Designing a minibinder against an HTH cro/C1-type domain-containing protein

The surface in question belongs to an HTH cro/C1-type domain-containing protein from Alphaproteobacteria. Its helices present leucines and phenylalanines alongside acidic and basic side chains, while its loops add serines, threonines, a lysine, a methionine and a tryptophan.

Target sequence: MQNKSKSQTTTNPDWLHNSHAGELLLSEFMEPLGMDAAALAKALGVSARQIQAVIDGDADMDADLDLRLARYFRMSEGFFLGLQLDYELLEAKRVLNGELDRIVPRAA

The binder is an 81-residue minibinder containing both strands and helix, and at the outset it has no reliably predicted position on the target.

Starting binder sequence: GNYIISSDIFEGVVFVRMPVSDNPILLRYEPDPELSKDELRKIFQEDGKKVIEEIRKAAPDIDVELLKEAVEESIEIAVNQ

Structure prediction before any mutation:
């Protein structure tokens, strides 16, 4: 009924899903504006192939794209890179599968 | 202390990125511009309880007290946009 407050967490069926920055770009920015990859690519001055690869999760959200997106959407530089950082850290933790437990934290 | 919060706003939606207990959390707040800050805080606090419970079930090893503190901080960020 009401969308006065929201949080983004995955639903229970999707809680194992790790959202690539491009997936969030599509779902939270492009879709609400009715934009496809071609429209965004034109606005940013990049190829539609690049945008499609990013929103499909096949290419990384990098600094060049972050700066273009920040300018276009009037958001802070680094916000979209942060989404990619979040993705990469969780993905790496899943691949490591507990290997980090073998590293003893340096004593404070 | 043990997390970095960053936030920004797009089309009236406040996005708050925060890693809690090594897990990234992205929160979205859609403040109704016709509501007062006190009304928004009450709504976001009630929603936050549900979000905390949902996250706790999905990530049972999460530090719940740290999560509560981070969510409360994110609510103040959203209210004061």
């Amino acid at each position: 009924m009401q969308n006065k407050s929201k949080s983004q967490t995955t639903t229970n069926p999707d809680w194992l899903h790790n959202s690539h920055a491009g997936e969030l770009l599509l779902s939270e920015f492009m879709e609400p504006l009715g934009m496809d990859a071609a429209a965004l690519a034109k606005a940013l001055g990049v190829s539609a192939r690049q945008i499609q690869a990013v929103i499909d999760g096949d290419a990384d959200m990098d600094a060049d794209l972050d700066l273009r997106l920040a300018r276009y959407f009037r958001m802070s530089e680094g916000f979209f890179l942060g989404l990619q950082l979040d993705y990469e850290l969780l993905e790496a933790k899943r691949v490591l599968n507990g290997e980090l437990d073998r590293i003893v934290p340096r004593a404070a | 202390g043990n997390y970095i919060i960053s936030s920004d706003i797009f089309e009236g939606v406040v996005f708050v990125r925060m890693p809690v207990s090594d897990n990234p959390i992205l929160l979205r707040y859609e403040p109704d511009p016709e509501l007062s800050k006190d009304e928004l805080r009450k709504i976001f606090q009630e929603d936050g309880k549900k979000v905390i419970e949902e996250i706790r079930k999905a990530a049972p090893d999460i530090d719940v007290e740290l999560l509560k503190e981070a969510v409360e901080e994110s609510i103040e960020i959203a209210v004061n946009q």

All structures and outcomes here are computed rather than measured, with each verdict resting on how a predicted interface scores. Every variant is built on the current lead, meaning the best design so far, and compared with it. Mutations always refer to the binder.

1. Y29Q+I43Y takes an aromatic ring off strand 3 and adds one to helix 1. Without a dependable starting pose, neither old residue has assignable contacts. Predicted affinity falls. The variant's placement is also uncertain, and the effects of the two mutations cannot be separated.

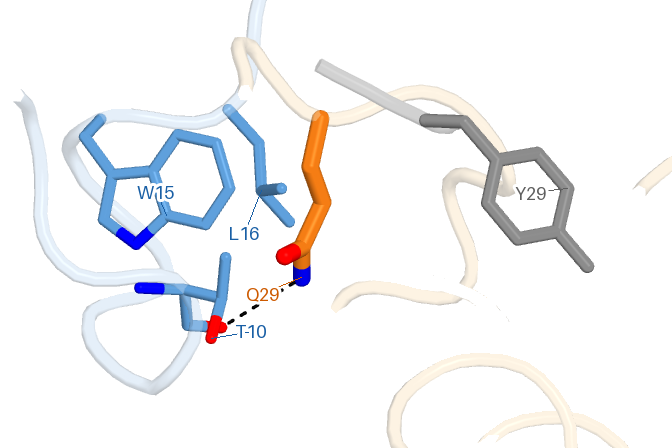
Y29Q near target T10, W15 and L16, with the old binder laid onto the new pose, the old side chain gray, the new one orange and target residues blue. Here and below, any dashes link polar atoms that lie close in one sampled model; only those that persist from model to model count as bonds in the text.

2. E11R+N23Y reverses a loop charge and replaces a small amide on strand 3 with an aromatic ring. Neither original side chain has a known partner. The result is a predicted loss. No trustworthy pose emerges to show which mutation is responsible.

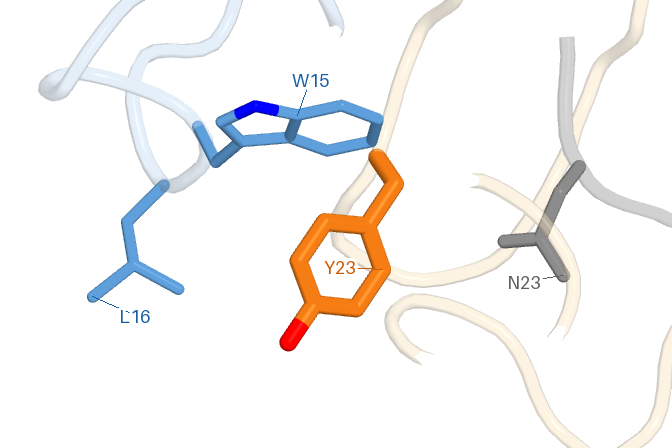
N23Y beside target W15 and L16, with the old binder overlaid on the new pose.

3. Y29E+E54H puts an acid on strand 3 and removes one from helix 1, again at positions with undefined contacts. This pair is inferior by the score. The binder still does not settle on the target, so no interface explanation is available.

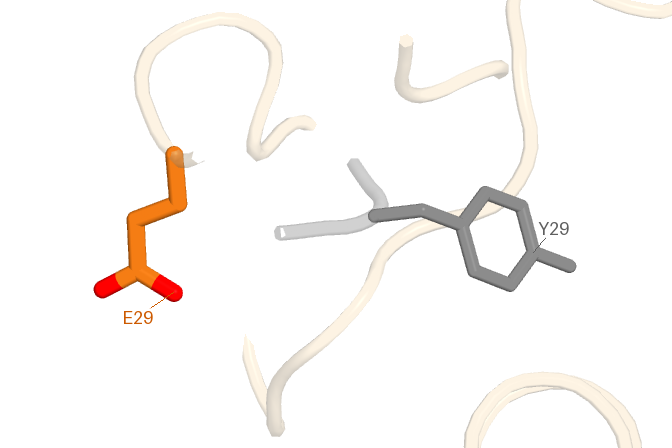
Y29E in an overlay of the two binders, with no target residue near enough to draw.

4. R28H+V51Q shortens a basic residue on strand 3 and makes a hydrophobic position in helix 1 polar. What either touches beforehand is unknown. Predicted affinity drops, and the pose remains unresolved. Losing the arginine's charge or the valine's packing could each matter.

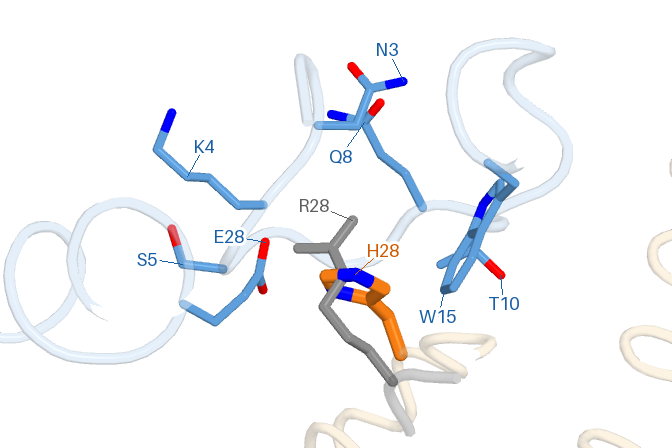
R28H in overlay, with target residues including T10, W15 and E28.

5. Y29H alone exchanges the tyrosine, whose partners are undefined, for a smaller, more polar ring. It brings a predicted loss, still without a reliable pose. Glutamine, glutamate and histidine have now all appeared here in inferior variants. That suggests the large ring is useful, perhaps to the fold, though only histidine is tested alone.

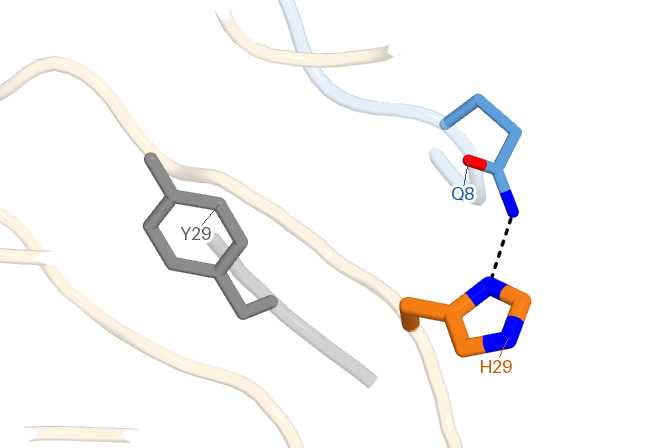
Y29H in overlay, near target Q8.

6. R28N+A58Y neutralizes the strand 3 arginine and adds bulk to helix 1, with no prior contacts to go on. By the score, the variant is inferior to the current lead. Its placement is too uncertain to tell lost charge from crowding by tyrosine.

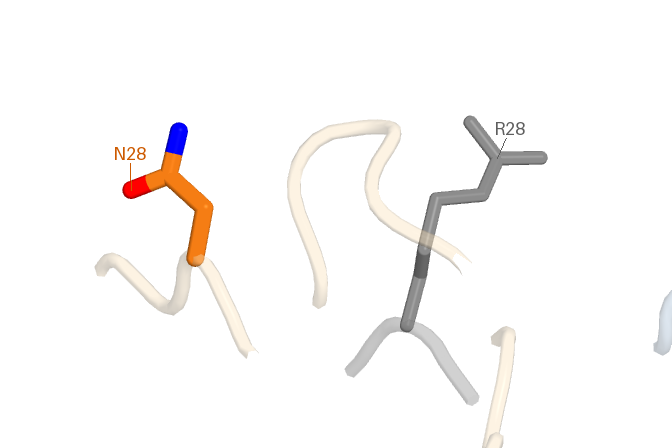
R28N in overlay, with no target residue within drawing range.

7. I9W+R28H combines the histidine substitution with a much larger hydrophobic residue on strand 1. Neither old side chain has an established contact. Predicted affinity declines, and no convincing pose appears. R28H is shared with variant 4, but it has a companion mutation both times.

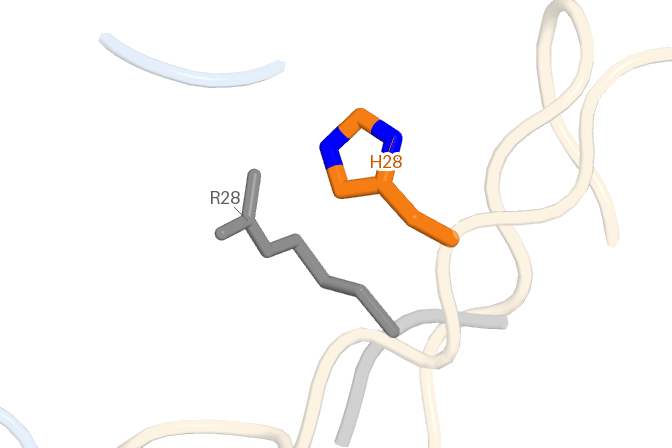
R28H with the binders overlaid and no target residue close enough to show.

8. R28D isolates that position, turning an arginine with no assigned partner into a short acid. A predicted loss follows. The complex remains ill defined, but a preference for a long, positive side chain would fit the histidine, asparagine and aspartate results alike.

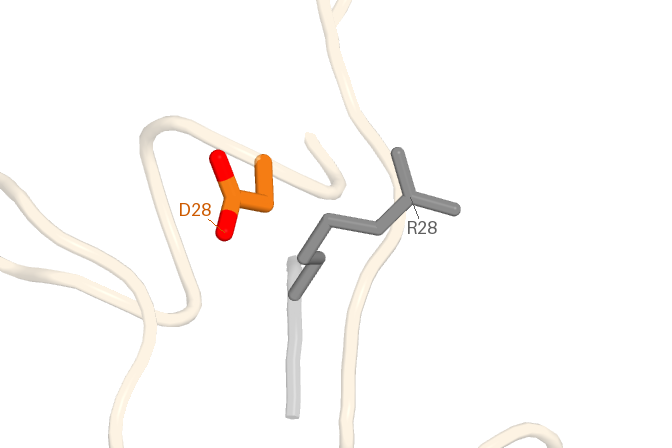
R28D in overlay, without any target residue in drawing range.

9. L27S replaces a strand 3 leucine, also without known target contacts, with a small polar residue. The variant is inferior by the score, so the starting design remains the current lead. Lost hydrophobic packing is a plausible cause, although there is no dependable pose to check.

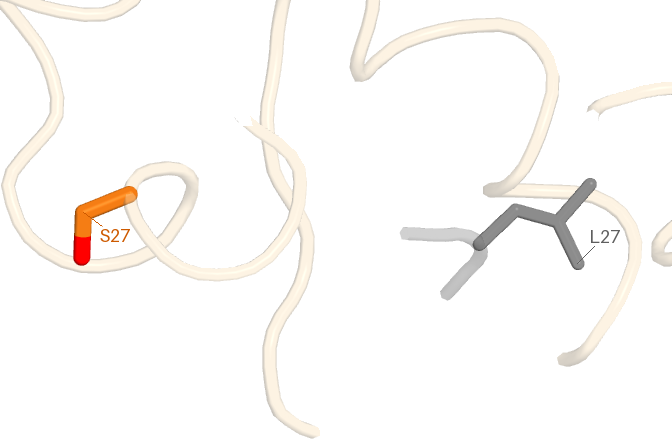
L27S in overlay, with no target residue near enough to include.

10. N23Y is now made alone, on a strand 3 asparagine with no defined partner. Predicted affinity rises, and the mutation is carried forward. The binder now has a credible pose, in which Y23 rests against target W15. Tyrosine probably offers the indole a broader packing surface than asparagine can. The comparison also points to E11R as the liability in variant 2, at least alongside Y23.

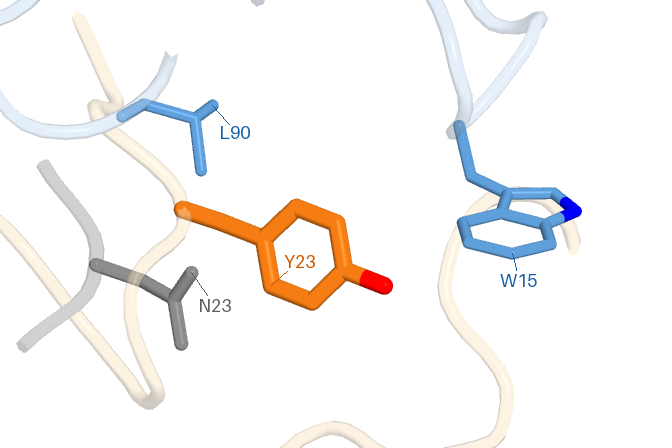
N23Y with target W15 and L90.

11. P19M+D22G changes a strand 2 proline that has no persistent target contact and a loop aspartate that packs against target K93 and forms a salt bridge with it. The pair gives a predicted gain and joins the current lead. M19 grazes target D86 and L89, while G22 hydrogen bonds to K93 through its backbone. Elsewhere, binder D8 gains packing against target F79, and binder D47 against target T9. Removing proline may regularize the strand, and glycine may let the loop adjust, but neither can be credited separately.

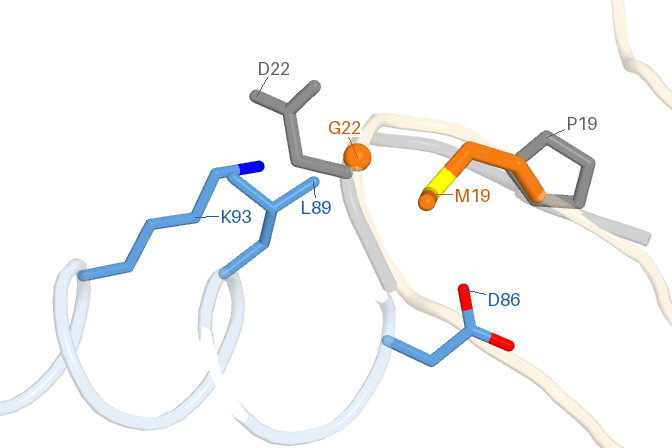
D22G and P19M in overlay, with target D86, L89 and K93.

12. I43V+E54A trims two residues in helix 1. I43 lies against target S7, and E54 only brushes target T11 and L16. This variant is superior by the score, and both mutations stay. V43 keeps the contact with target S7, while A54 just reaches target W15. These small contact changes explain little, though alanine's strong helix propensity might contribute.

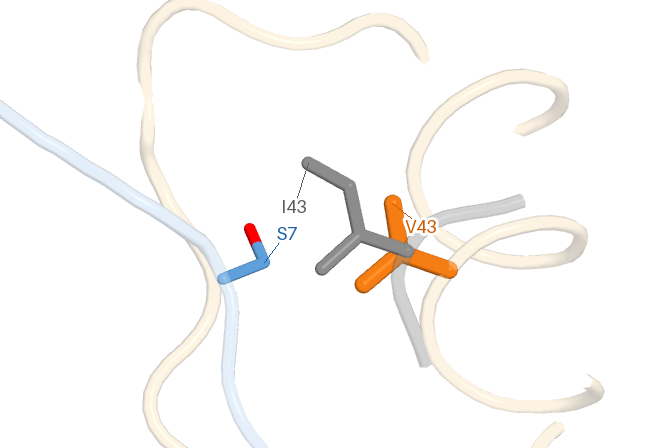
I43V next to target S7.

13. F10K+R17A alters strands 1 and 2. F10 nestles among target F29, L33, F73 and M75. R17 lies across target F79, G82 and L83, hydrogen bonds to the G82 backbone and forms a salt bridge with D86. Predicted affinity falls steeply, and the binder no longer has a reliable pose. Placing a charge in a hydrophobic patch and deleting the arginine's polar bonds are both likely to be costly, in unknown proportions.

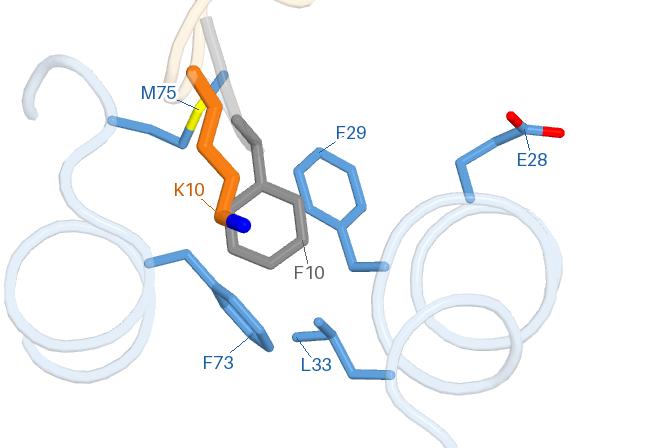
F10K with target E28, F29, L33, F73 and M75.

14. F15A removes a strand 2 ring that contacts target E28, F29 and F79. The predicted loss is large. A15 retains only F79, and the binder shifts, bringing its R17 and M19 into packing contact with target D86. Because this is a single mutation, it is good evidence that the ring matters, probably by spanning the target's phenylalanines as a methyl group cannot.

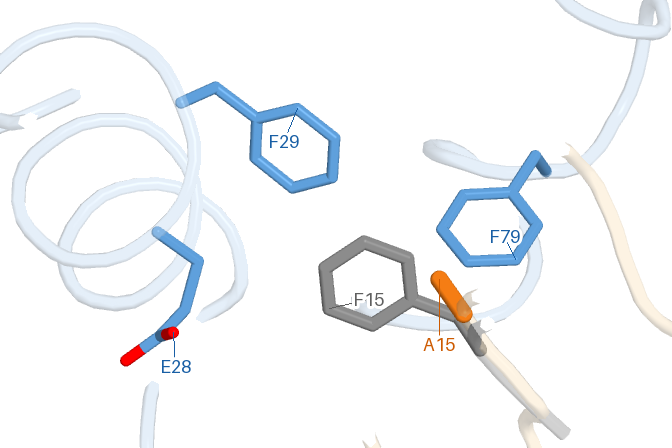
F15A with target E28, F29 and F79.

15. P24F+F44L enlarges a strand 3 proline that sits against target D86 and L90, and shrinks a helix 1 phenylalanine that meets target S7. The variant is far inferior by the score. F24 keeps the proline's partners and adds target L89, while L44 only skims target T9. The pose moves, with binder V51 gaining target T9 and binder L26 losing target L83. Extra bulk at 24 may displace the strand, or the missing ring at 44 may loosen the helix contact.

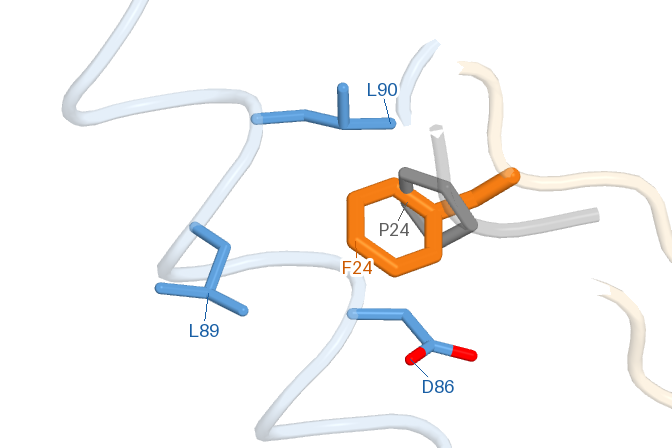
P24F with target D86, L89 and L90.

16. F10L substitutes a smaller hydrophobic side chain for the ring touching target F29, L33, F73 and M75. Predicted affinity falls. L10 still reaches F29 and F73 but gives up L33 and M75, and binder R17 loses its packing against target F79 and L83. New contacts do not compensate: binder P24 meets target W15, and target T11 gains packing from binder L27 and a hydrogen bond from the L26 backbone. The patch appears to need size and shape as well as hydrophobicity, which also fits the lysine variant.

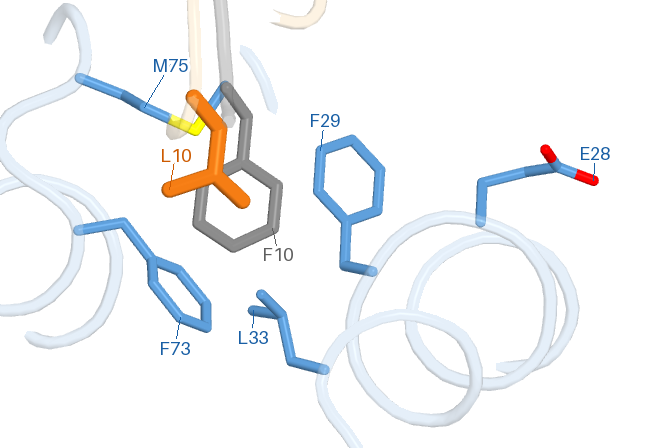
F10L with target E28, F29, L33, F73 and M75.

17. D8W+I9M changes neighbors on strand 1. D8 packs against target M75, S76 and F79 and hydrogen bonds to both the backbone and side chain of S76, whereas I9 makes only glancing contact with M75. The outcome is a large predicted loss. W8 keeps the packing partners but not the hydrogen bonds, and M9 has no lasting contact. Binder R17 trades packing against target F79 and L83 for D86. The missing S76 bonds are the likeliest cause, although I9M may contribute.

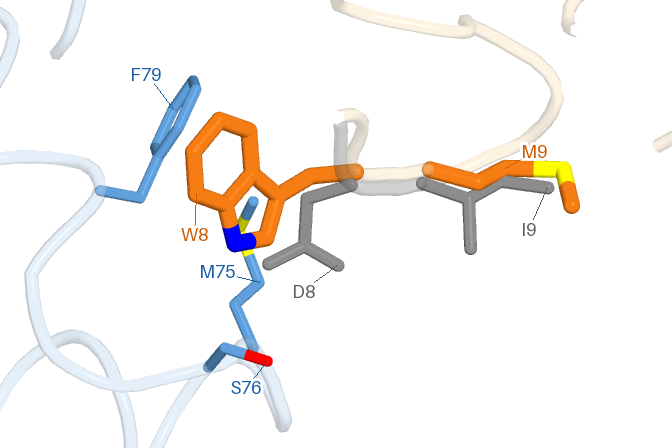
D8W and I9M with target M75, S76 and F79.

18. S7A removes the hydroxyl from a binder serine on strand 1 that has no consistent target contact. Predicted affinity rises, making this the current lead. A7 lightly touches target S76, and binder E11 now packs against target L33. Meanwhile, binder F10, R17 and L26 lose packing with target M75, L83 and L24, respectively. The contacts do not clearly explain the gain, though alanine may let the strand sit more comfortably.

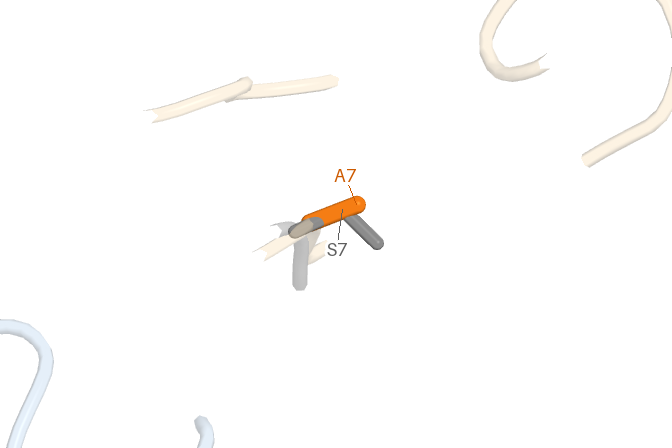
S7A, with no target residue close enough to draw.

The best design overall is variant 18, which carries S7A+P19M+D22G+N23Y+I43V+E54A. It is far superior to the start by the score, and its interface is confidently predicted.

Final binder sequence: GNYIISADIFEGVVFVRMMVSGYPILLRYEPDPELSKDELRKVFQEDGKKVIEAIRKAAPDIDVELLKEAVEESIEIAVNQ

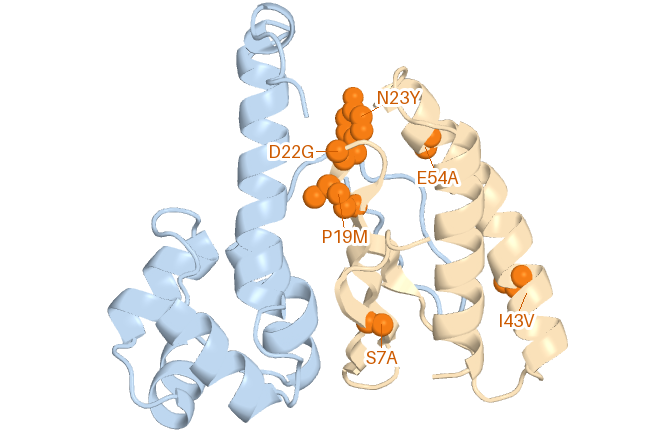
The whole final complex, with the target pale blue, the binder pale orange and side chains that differ from the start as orange spheres.

The predictions favor a binder whose strands present aromatic rings to the target's hydrophobic patch, with binder F10 against target F29, L33 and F73, and binder F15 against target E28, F29 and F79. Around those rings they favor matched polar groups: a short hydrogen bond acceptor at binder position 8 for target S76, and arginine at 17 for target D86 and the G82 backbone. Support for these two comes from contacts and paired mutations. Binder R28 forms a salt bridge with target E28 in the final model, which may explain why variants replacing it fare poorly.

Further packing comes from binder E11 on target L33, P24 on target D86 and L90, L26 on target L83, F44 on target T10 and I55 on target W15. Tyrosine is favored at binder position 23, although it is not among the main final contacts, and so is alanine at 7. Binder M19 with G22, and V43 with A54, are supported only as pairs.

On the binder, the predictions argue against shrinking F10 or F15, reversing the charge of E11 or R28, and making L27 or Y29 smaller and more polar. With less certainty, they also disfavor a charge at 10, truncation of R17, and bulky rings at 8 or 24.